A minibinder against a Saccharibacter nucleoside triphosphate pyrophosphatase

The surface this binder covers consists mostly of loops, with a short piece of strand and parts of nearby helices. It offers nonpolar side chains, exposed backbone and several polar or charged groups. It belongs to the nucleoside triphosphate pyrophosphatase of Saccharibacter sp. 17.LH.SD. Every structure and binding outcome described here is computed rather than measured.

Target sequence: MNYFPTRFPLILASSSTIRQRLLTEAGVKAIAIPAHIDEDALRNNAQNNSIAEMTYALANAKADAISKQSSENDIIIAADQILECNGTIFAKPSSIEDARRHLQYLRGRTHTLYTALVLWKNKKCVWQHLSTPQLTMRNFSDAFLEQYLRYDSHEIIHCVGAYRMEGPGIHLFKHIEGEMDAVLGLPRLPLLEALRCHAGLMT

Starting binder, 83 residues: MTEEERELAEAYKKLYERLKKAFLEALERAKRGEPPPPGAEHMQVKLGGGKFIPFSEADPETYEKGYEAFVKEAEKSLKELSQ

Folding the sequences together gives this model.
């Protein structure tokens, strides 16, 4: 048995392969059950809220959707990540052409990721956390951009910002301020502490 | 196995049983041309290769393949918990 036990079962309400891998690498067992929610509609409904509030609302909506199939003691981990640059919010690109436009806009600029985590117990939120790492892209050439898109096109259309840091996305950057786990989408240090407090993870 | 480890394994078993039941109900409704049960419409069916399709978008054959895959994964996971 190669994991650190909790007192209660854990559900990860995410389809993200990197979030699942981060938990597994930390020795934390969880069942991945992704929630299908209308994220665009939720962002539109929250467009007058702060980005932090919007990001929490999306994470909580994922946990709420999965809570319909959970019992009293099941622990639900949900997350959401929003990219903001110069006042503009970016969703996942809709196409390779959209990914190119996103990367052309982000090139040479600093953007902020808003990475929200929520923990649900007894079908309600008992803990939340927000990380806001800041990332500065190089002024990469158009030729580099086209090579990058050719290399990773099938993966980056599923990623906010049209990059994935667990892959070749590191080539796009000259500086990253904040924890890499938050960039990847799952801040494990605060999550592990929350699991000790609320899920009985071994101390 | 400690008492705590046995209790956790049993709790995961109950969770998997509940999820399998919800999944099977959605499958039977899909075979009848009915929408998924309330609350289940937001869940996704896992396909091979790490892909997911929402319950609201899957046809009965896709549901059945997803159910079989979920059952196999649950059996493997429960076996690992008891070792």

At the start, the binder's first helix lays L8, A11, Y12, L15, Y16 and L19 across a nonpolar patch that includes target P9, I11, I31 and I33, while its R18 pairs with target D74. A binder loop and two strands meet target P34 to H36, and the second helix reaches target K29.

1. Changing A to L at position 9 and F to S at position 52 gives a design predicted to bind better, which becomes the current lead. In the second strand, serine keeps the ring's contact with target P34 but gives up target S15, and binder K46 gains a hydrogen bond to the backbone of target A32. Position 9 has no steady target contact either way, and the two effects cannot be separated.

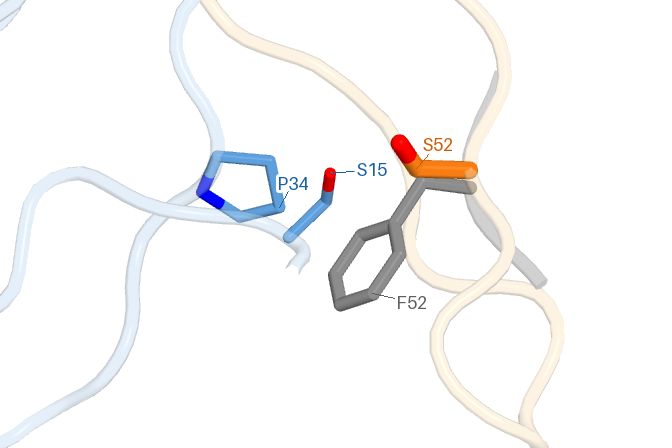
F to S at position 52 beside target S15 and P34, with the old side chain gray, the new one orange and target residues blue. Here and below, any dashes link polar atoms that lie close in one sampled model; some don't hold up in repeat predictions, and the text doesn't count them.

2. With Y to D at position 12 and Q to M at position 44, the design comes out far behind the current lead in the prediction. Tyrosine covers target P9 and I31 and hydrogen-bonds to the backbone of target L10 and K29, whereas the short, charged aspartate only grazes P9. Methionine, in the first strand, stays against target P34 to H36 but loses a hydrogen bond to the A35 backbone. Losing the tyrosine is probably the greater cost.

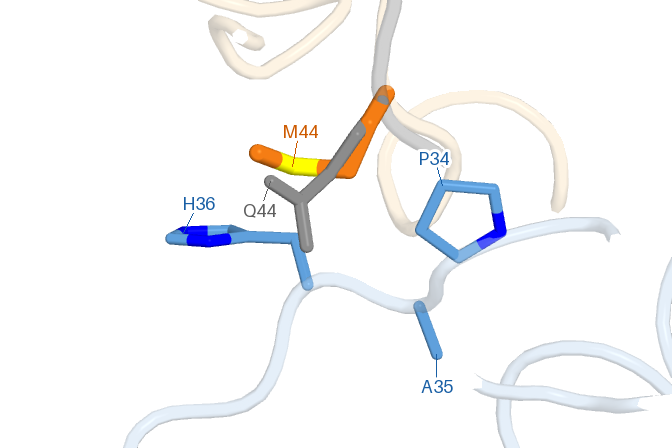
Q to M at position 44, with target P34, A35 and H36.

3. This round combines L to K at position 8, Y to F at position 16 and R to H at position 18, and the predicted effect is strongly negative. The binder cannot be placed reliably, so its new contacts are unknown. One plausible cause is putting a charge where leucine rests against target P5, T6, F8 and P9.

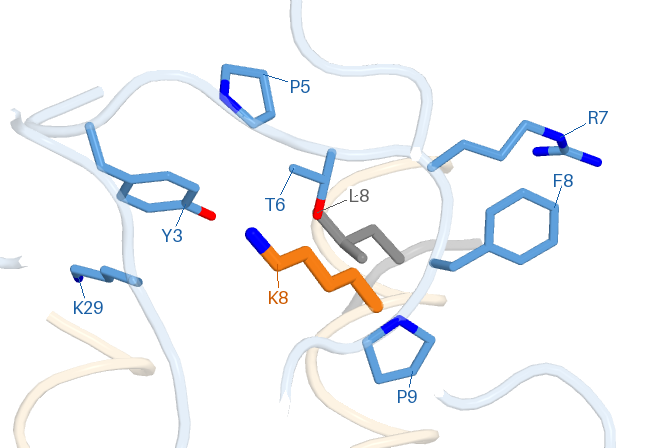
L to K at position 8, with target residues including P5, T6, F8 and P9.

4. A variant with Y to R at position 16, R to H at position 18 and Q to L at position 44 is predicted to bind much worse. Arginine still touches target I31, histidine trades target S71 and D74 for Q69, and leucine pairs its backbone with target P34. A charge beside the nonpolar I31 may be costly, though no change is isolated.

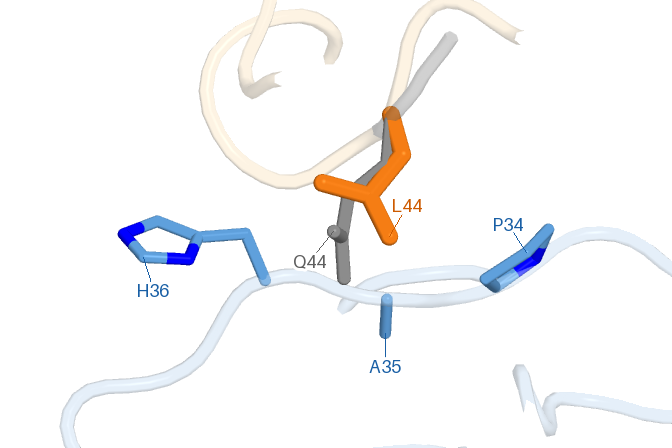
Q to L at position 44, with target P34, A35 and H36.

5. Together, R to H at position 18, G to H at position 39 and G to N at position 50 leave the prediction about level, and the current lead stays. Binder H18 again loses the salt bridge to target D74. In the binder's loops, H39 keeps a backbone hydrogen bond to target Q69 and N50 gains hydrogen bonding to target T17. Either the gains offset the loss, or H18 is not the main problem in rounds 3 and 4.

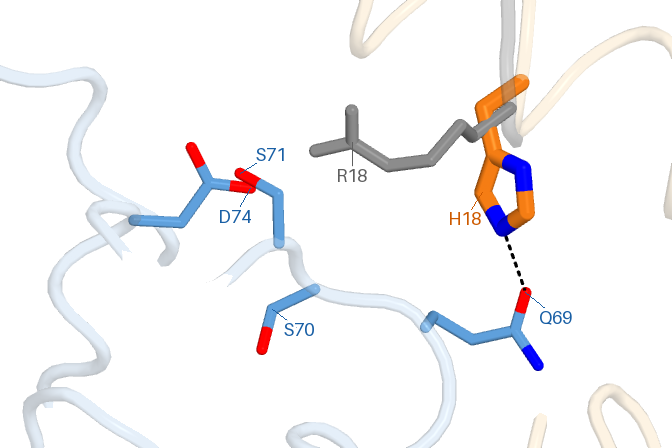
R to H at position 18, with target Q69, S70, S71 and D74.

6. The predicted effect of L to M at position 15 and L to V at position 81 is negative. Methionine keeps leucine's partners and adds target P9, while valine, in the second helix, still meets target K29. Binder G39 loses its hydrogen bond to target Q69, but otherwise the contacts explain little.

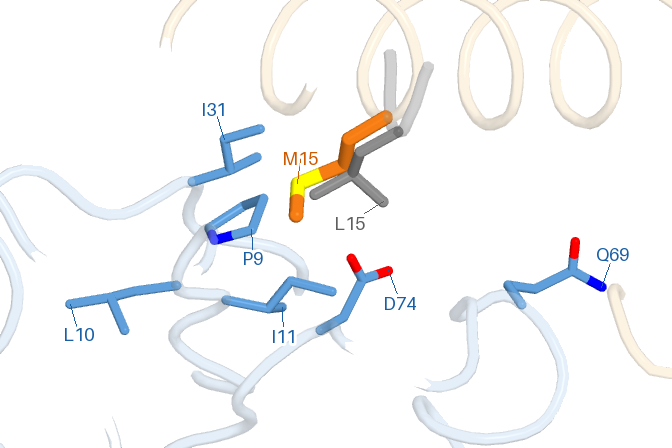
L to M at position 15, with target residues including P9, I11, I31 and D74.

7. Changing H to K at position 42, M to L at position 43 and K to R at position 46 makes little predicted difference, and none is kept. Binder K42 retains the backbone pairing with target H36, which needs no particular side chain, and L43 still meets target Q69. Arginine loses the hydrogen bond to target A32, perhaps balanced by binder F70 reaching target I33.

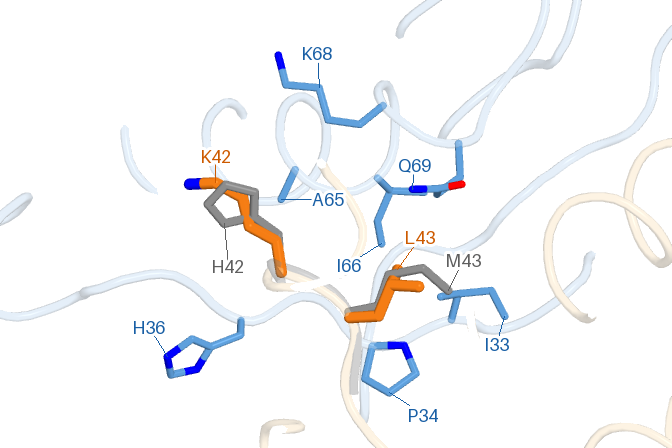
H to K at position 42 and M to L at position 43, with target residues including H36, A65 and Q69.

8. With E to D at position 5, R to K at position 18 and L to V at position 81, the design is predicted to bind much worse. Aspartate loses steady contact with target M1, lysine misses target S71 and D74, and valine leaves target K29. Each change preserves chemical class but shortens the side chain, which suggests that reach matters.

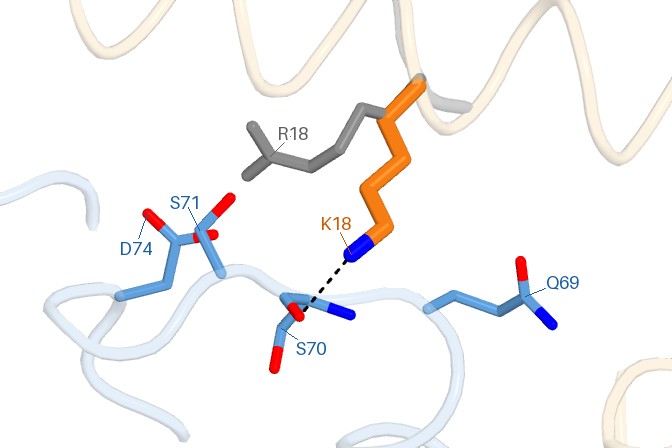
R to K at position 18, with target Q69, S70, S71 and D74.

9. The pairing of A to L at position 11 with Y to H at position 12 comes out behind in the prediction. Leucine adds contact with target F8. Histidine still lies against target P9 and I31 but lacks tyrosine's hydrogen bonds to the target backbone, so the smaller ring is the likelier liability.

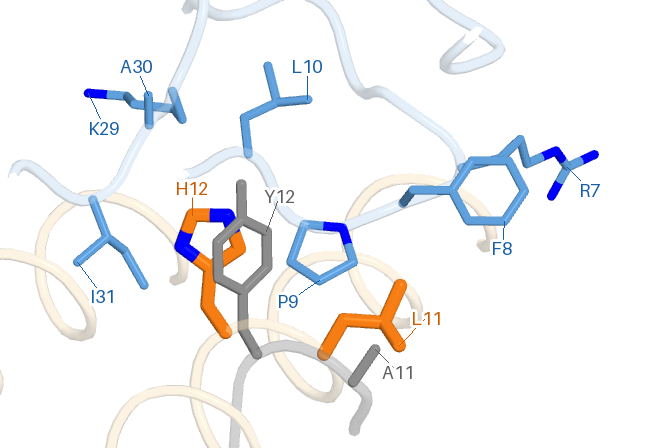
Y to H at position 12 and A to L at position 11, with target residues including F8, P9, L10 and K29.

10. For Y to I at position 12, L to Y at position 15 and E to V at position 80, the predicted effect is strongly negative. No dependable arrangement of the complex emerges. On chemistry alone, isoleucine cannot supply tyrosine's hydrogen bonds, valine cannot keep the salt bridge to target K29, and a ring at position 15 may crowd target I11 and I31.

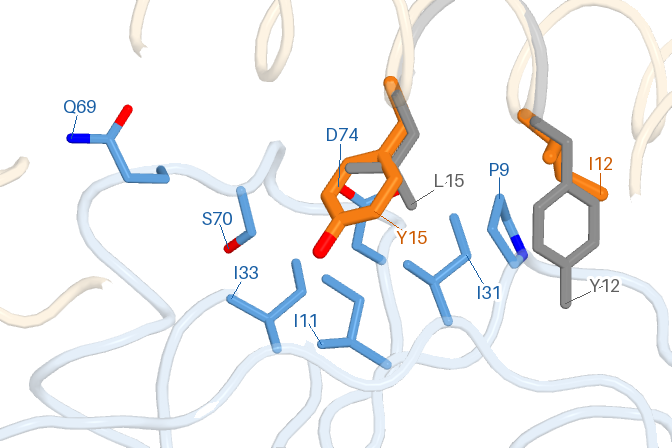
L to Y at position 15 and Y to I at position 12, laid onto the earlier design's pose beside target P9, I11 and I31.

11. Changing A to M at position 11 and Q to A at position 44 puts the design ahead in the prediction, and both changes are carried forward. Methionine extends from target P9 to F8. Alanine gives up target A35 and H36 but pairs its backbone with target P34. Leucines make similar contacts in the losing rounds 4 and 9, where accompanying changes may mask a benefit.

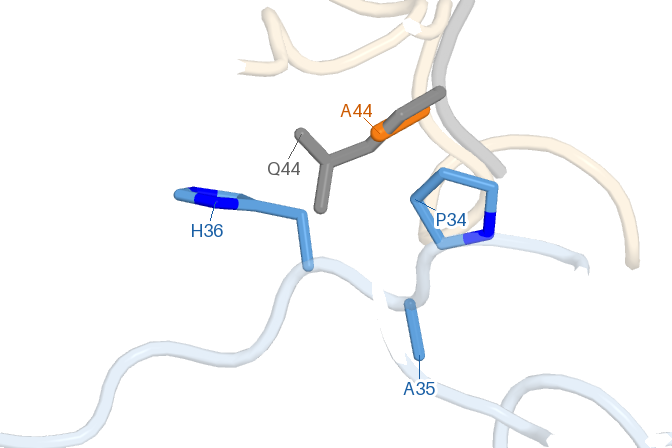
Q to A at position 44, with target P34, A35 and H36.

12. A design with L to F at position 19, F to L at position 70 and S to A at position 77 is predicted to bind better and becomes the current lead. The new ring on the first helix spans target I11, I33 and Q69. On the second helix, L70 only brushes target I33, and A77 drops a hydrogen bond to target K29. Aromatic bulk may fill this patch better from position 19.

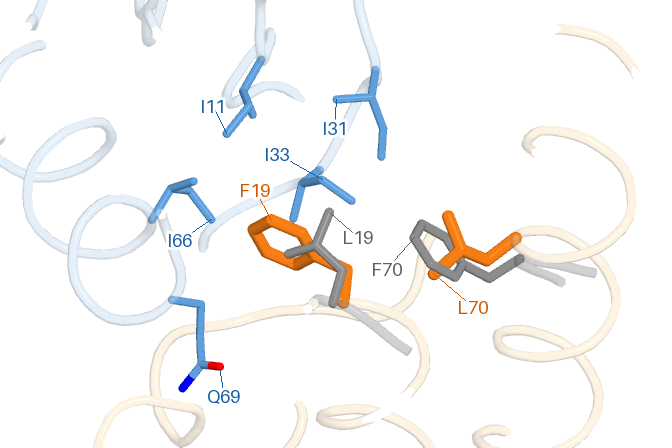
L to F at position 19 and F to L at position 70, with target I11, I31, I33, I66 and Q69.

13. With E to V at position 4 and E to N at position 80, the variant falls behind in the prediction. Position 4 hardly engages the target in either form. Neutral asparagine loses the salt bridge to target K29, which is the more likely cause.

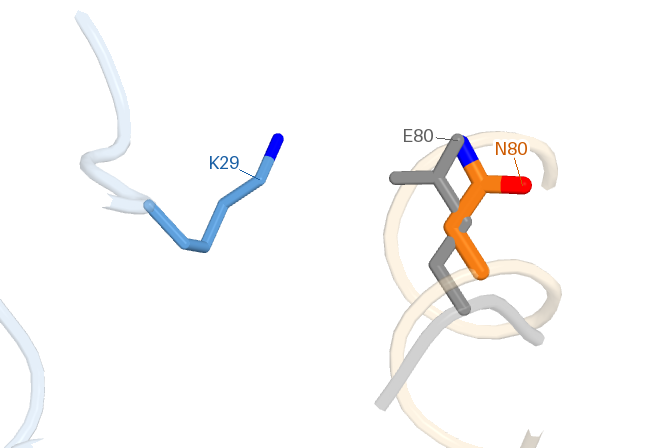
E to N at position 80, with target K29.

14. The predicted effect of K to E at position 14, A to I at position 22 and H to N at position 42 is positive, and all three are kept. Isoleucine rests against target Q69, which alanine scarcely reaches, and the backbone of binder P38 gains a hydrogen bond to the same residue. Asparagine leaves target A65 but keeps the backbone pairing with target H36, while position 14 has no steady target contact. A closer fit around Q69 may account for the gain.

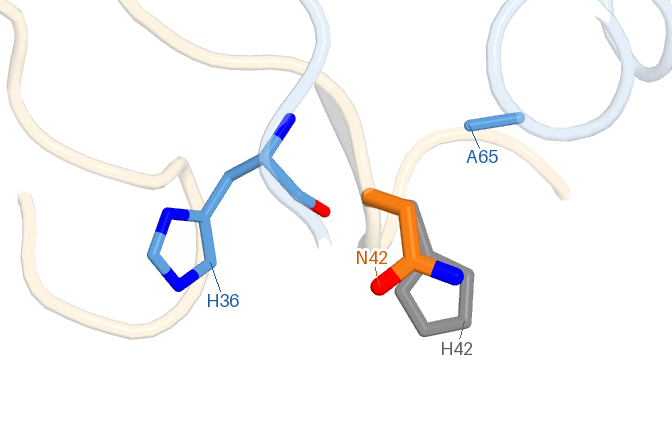
H to N at position 42, with target H36 and A65.

15. Combining L to I at position 15, A to F at position 40 and E to L at position 73 leaves the design far behind in the prediction. Isoleucine keeps leucine's partners and phenylalanine meets target Q69, but L73 cannot hydrogen-bond to the backbone of target A32 as glutamate does. The binder shifts, and its L8 leaves target T6 and F8. The lost bond, or the β-branched isoleucine within a helix, could contribute.

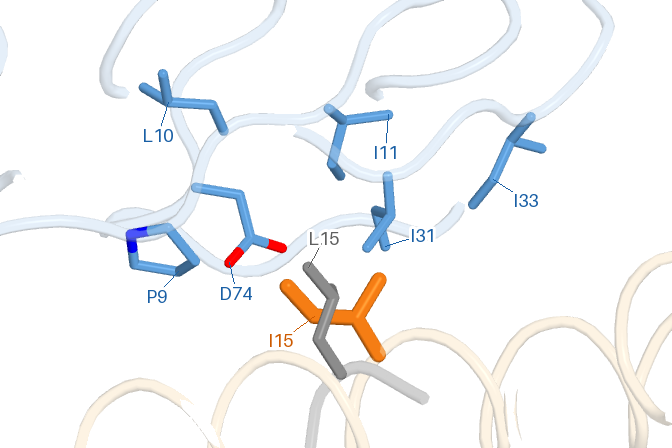
L to I at position 15, with target residues including P9, I11, I31 and D74.

16. With Y to W at position 12 and E to W at position 80, the design is predicted to bind about as well, and the current lead stands. Binder W12 lacks tyrosine's hydrogen bonds but spreads over target P9, L10 and K29 to I31. Binder W80 gives up the salt bridge and lies against target N2, Y3 and K29. Broader contact appears to compensate for the lost polar bonds.

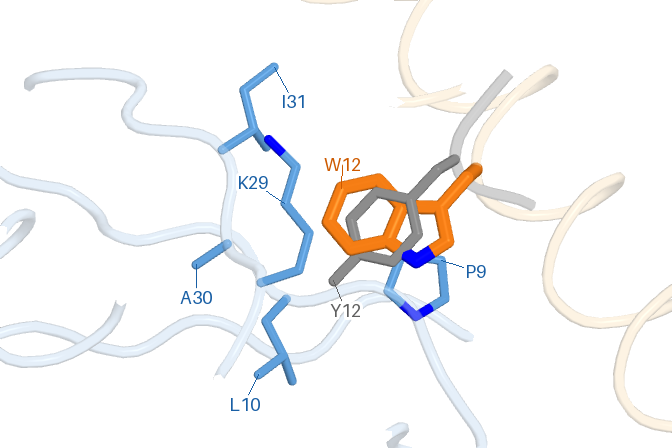
Y to W at position 12, with target P9, L10, K29, A30 and I31.

The best design is that of round 14, which carries the changes of rounds 1, 11, 12 and 14. It is predicted to bind far better than the start, with a confidently modelled interface.

Final sequence: MTEEERELLEMYKELYERFKKIFLEALERAKRGEPPPPGAENMAVKLGGGKSIPFSEADPETYEKGYEALVKEAEKALKELSQ

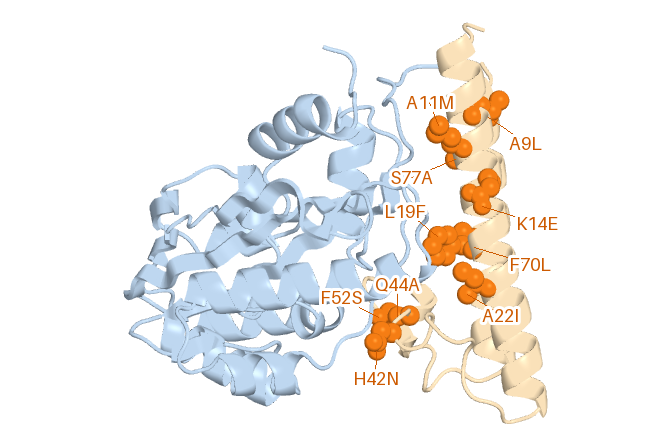
The whole final complex, with the target pale blue, the binder pale orange and side chains that differ from the start as orange spheres.

The predictions favor a first helix with a nonpolar face over target F8, P9, I11, I31 and I33: leucines at binder positions 8 and 15, methionine at 11, and large aromatic rings at 12, 16 and 19. Around this face they favor binder I22 against target Q69, R18 reaching target S71 and D74, E73 bonding to the backbone of target A32, and E80 and L81 beside target K29. Binder positions 42 and 44 hold target H36 and P34 through backbone hydrogen bonds, and modest side chains suffice there.

Because the changes come in groups, these preferences are inferences. The predictions argue against charge at binder positions 8, 12 and 16, smaller residues at 12, replacing L15, shortening L81, and removing the polar bonds of R18, E73 or E80 without compensating contact.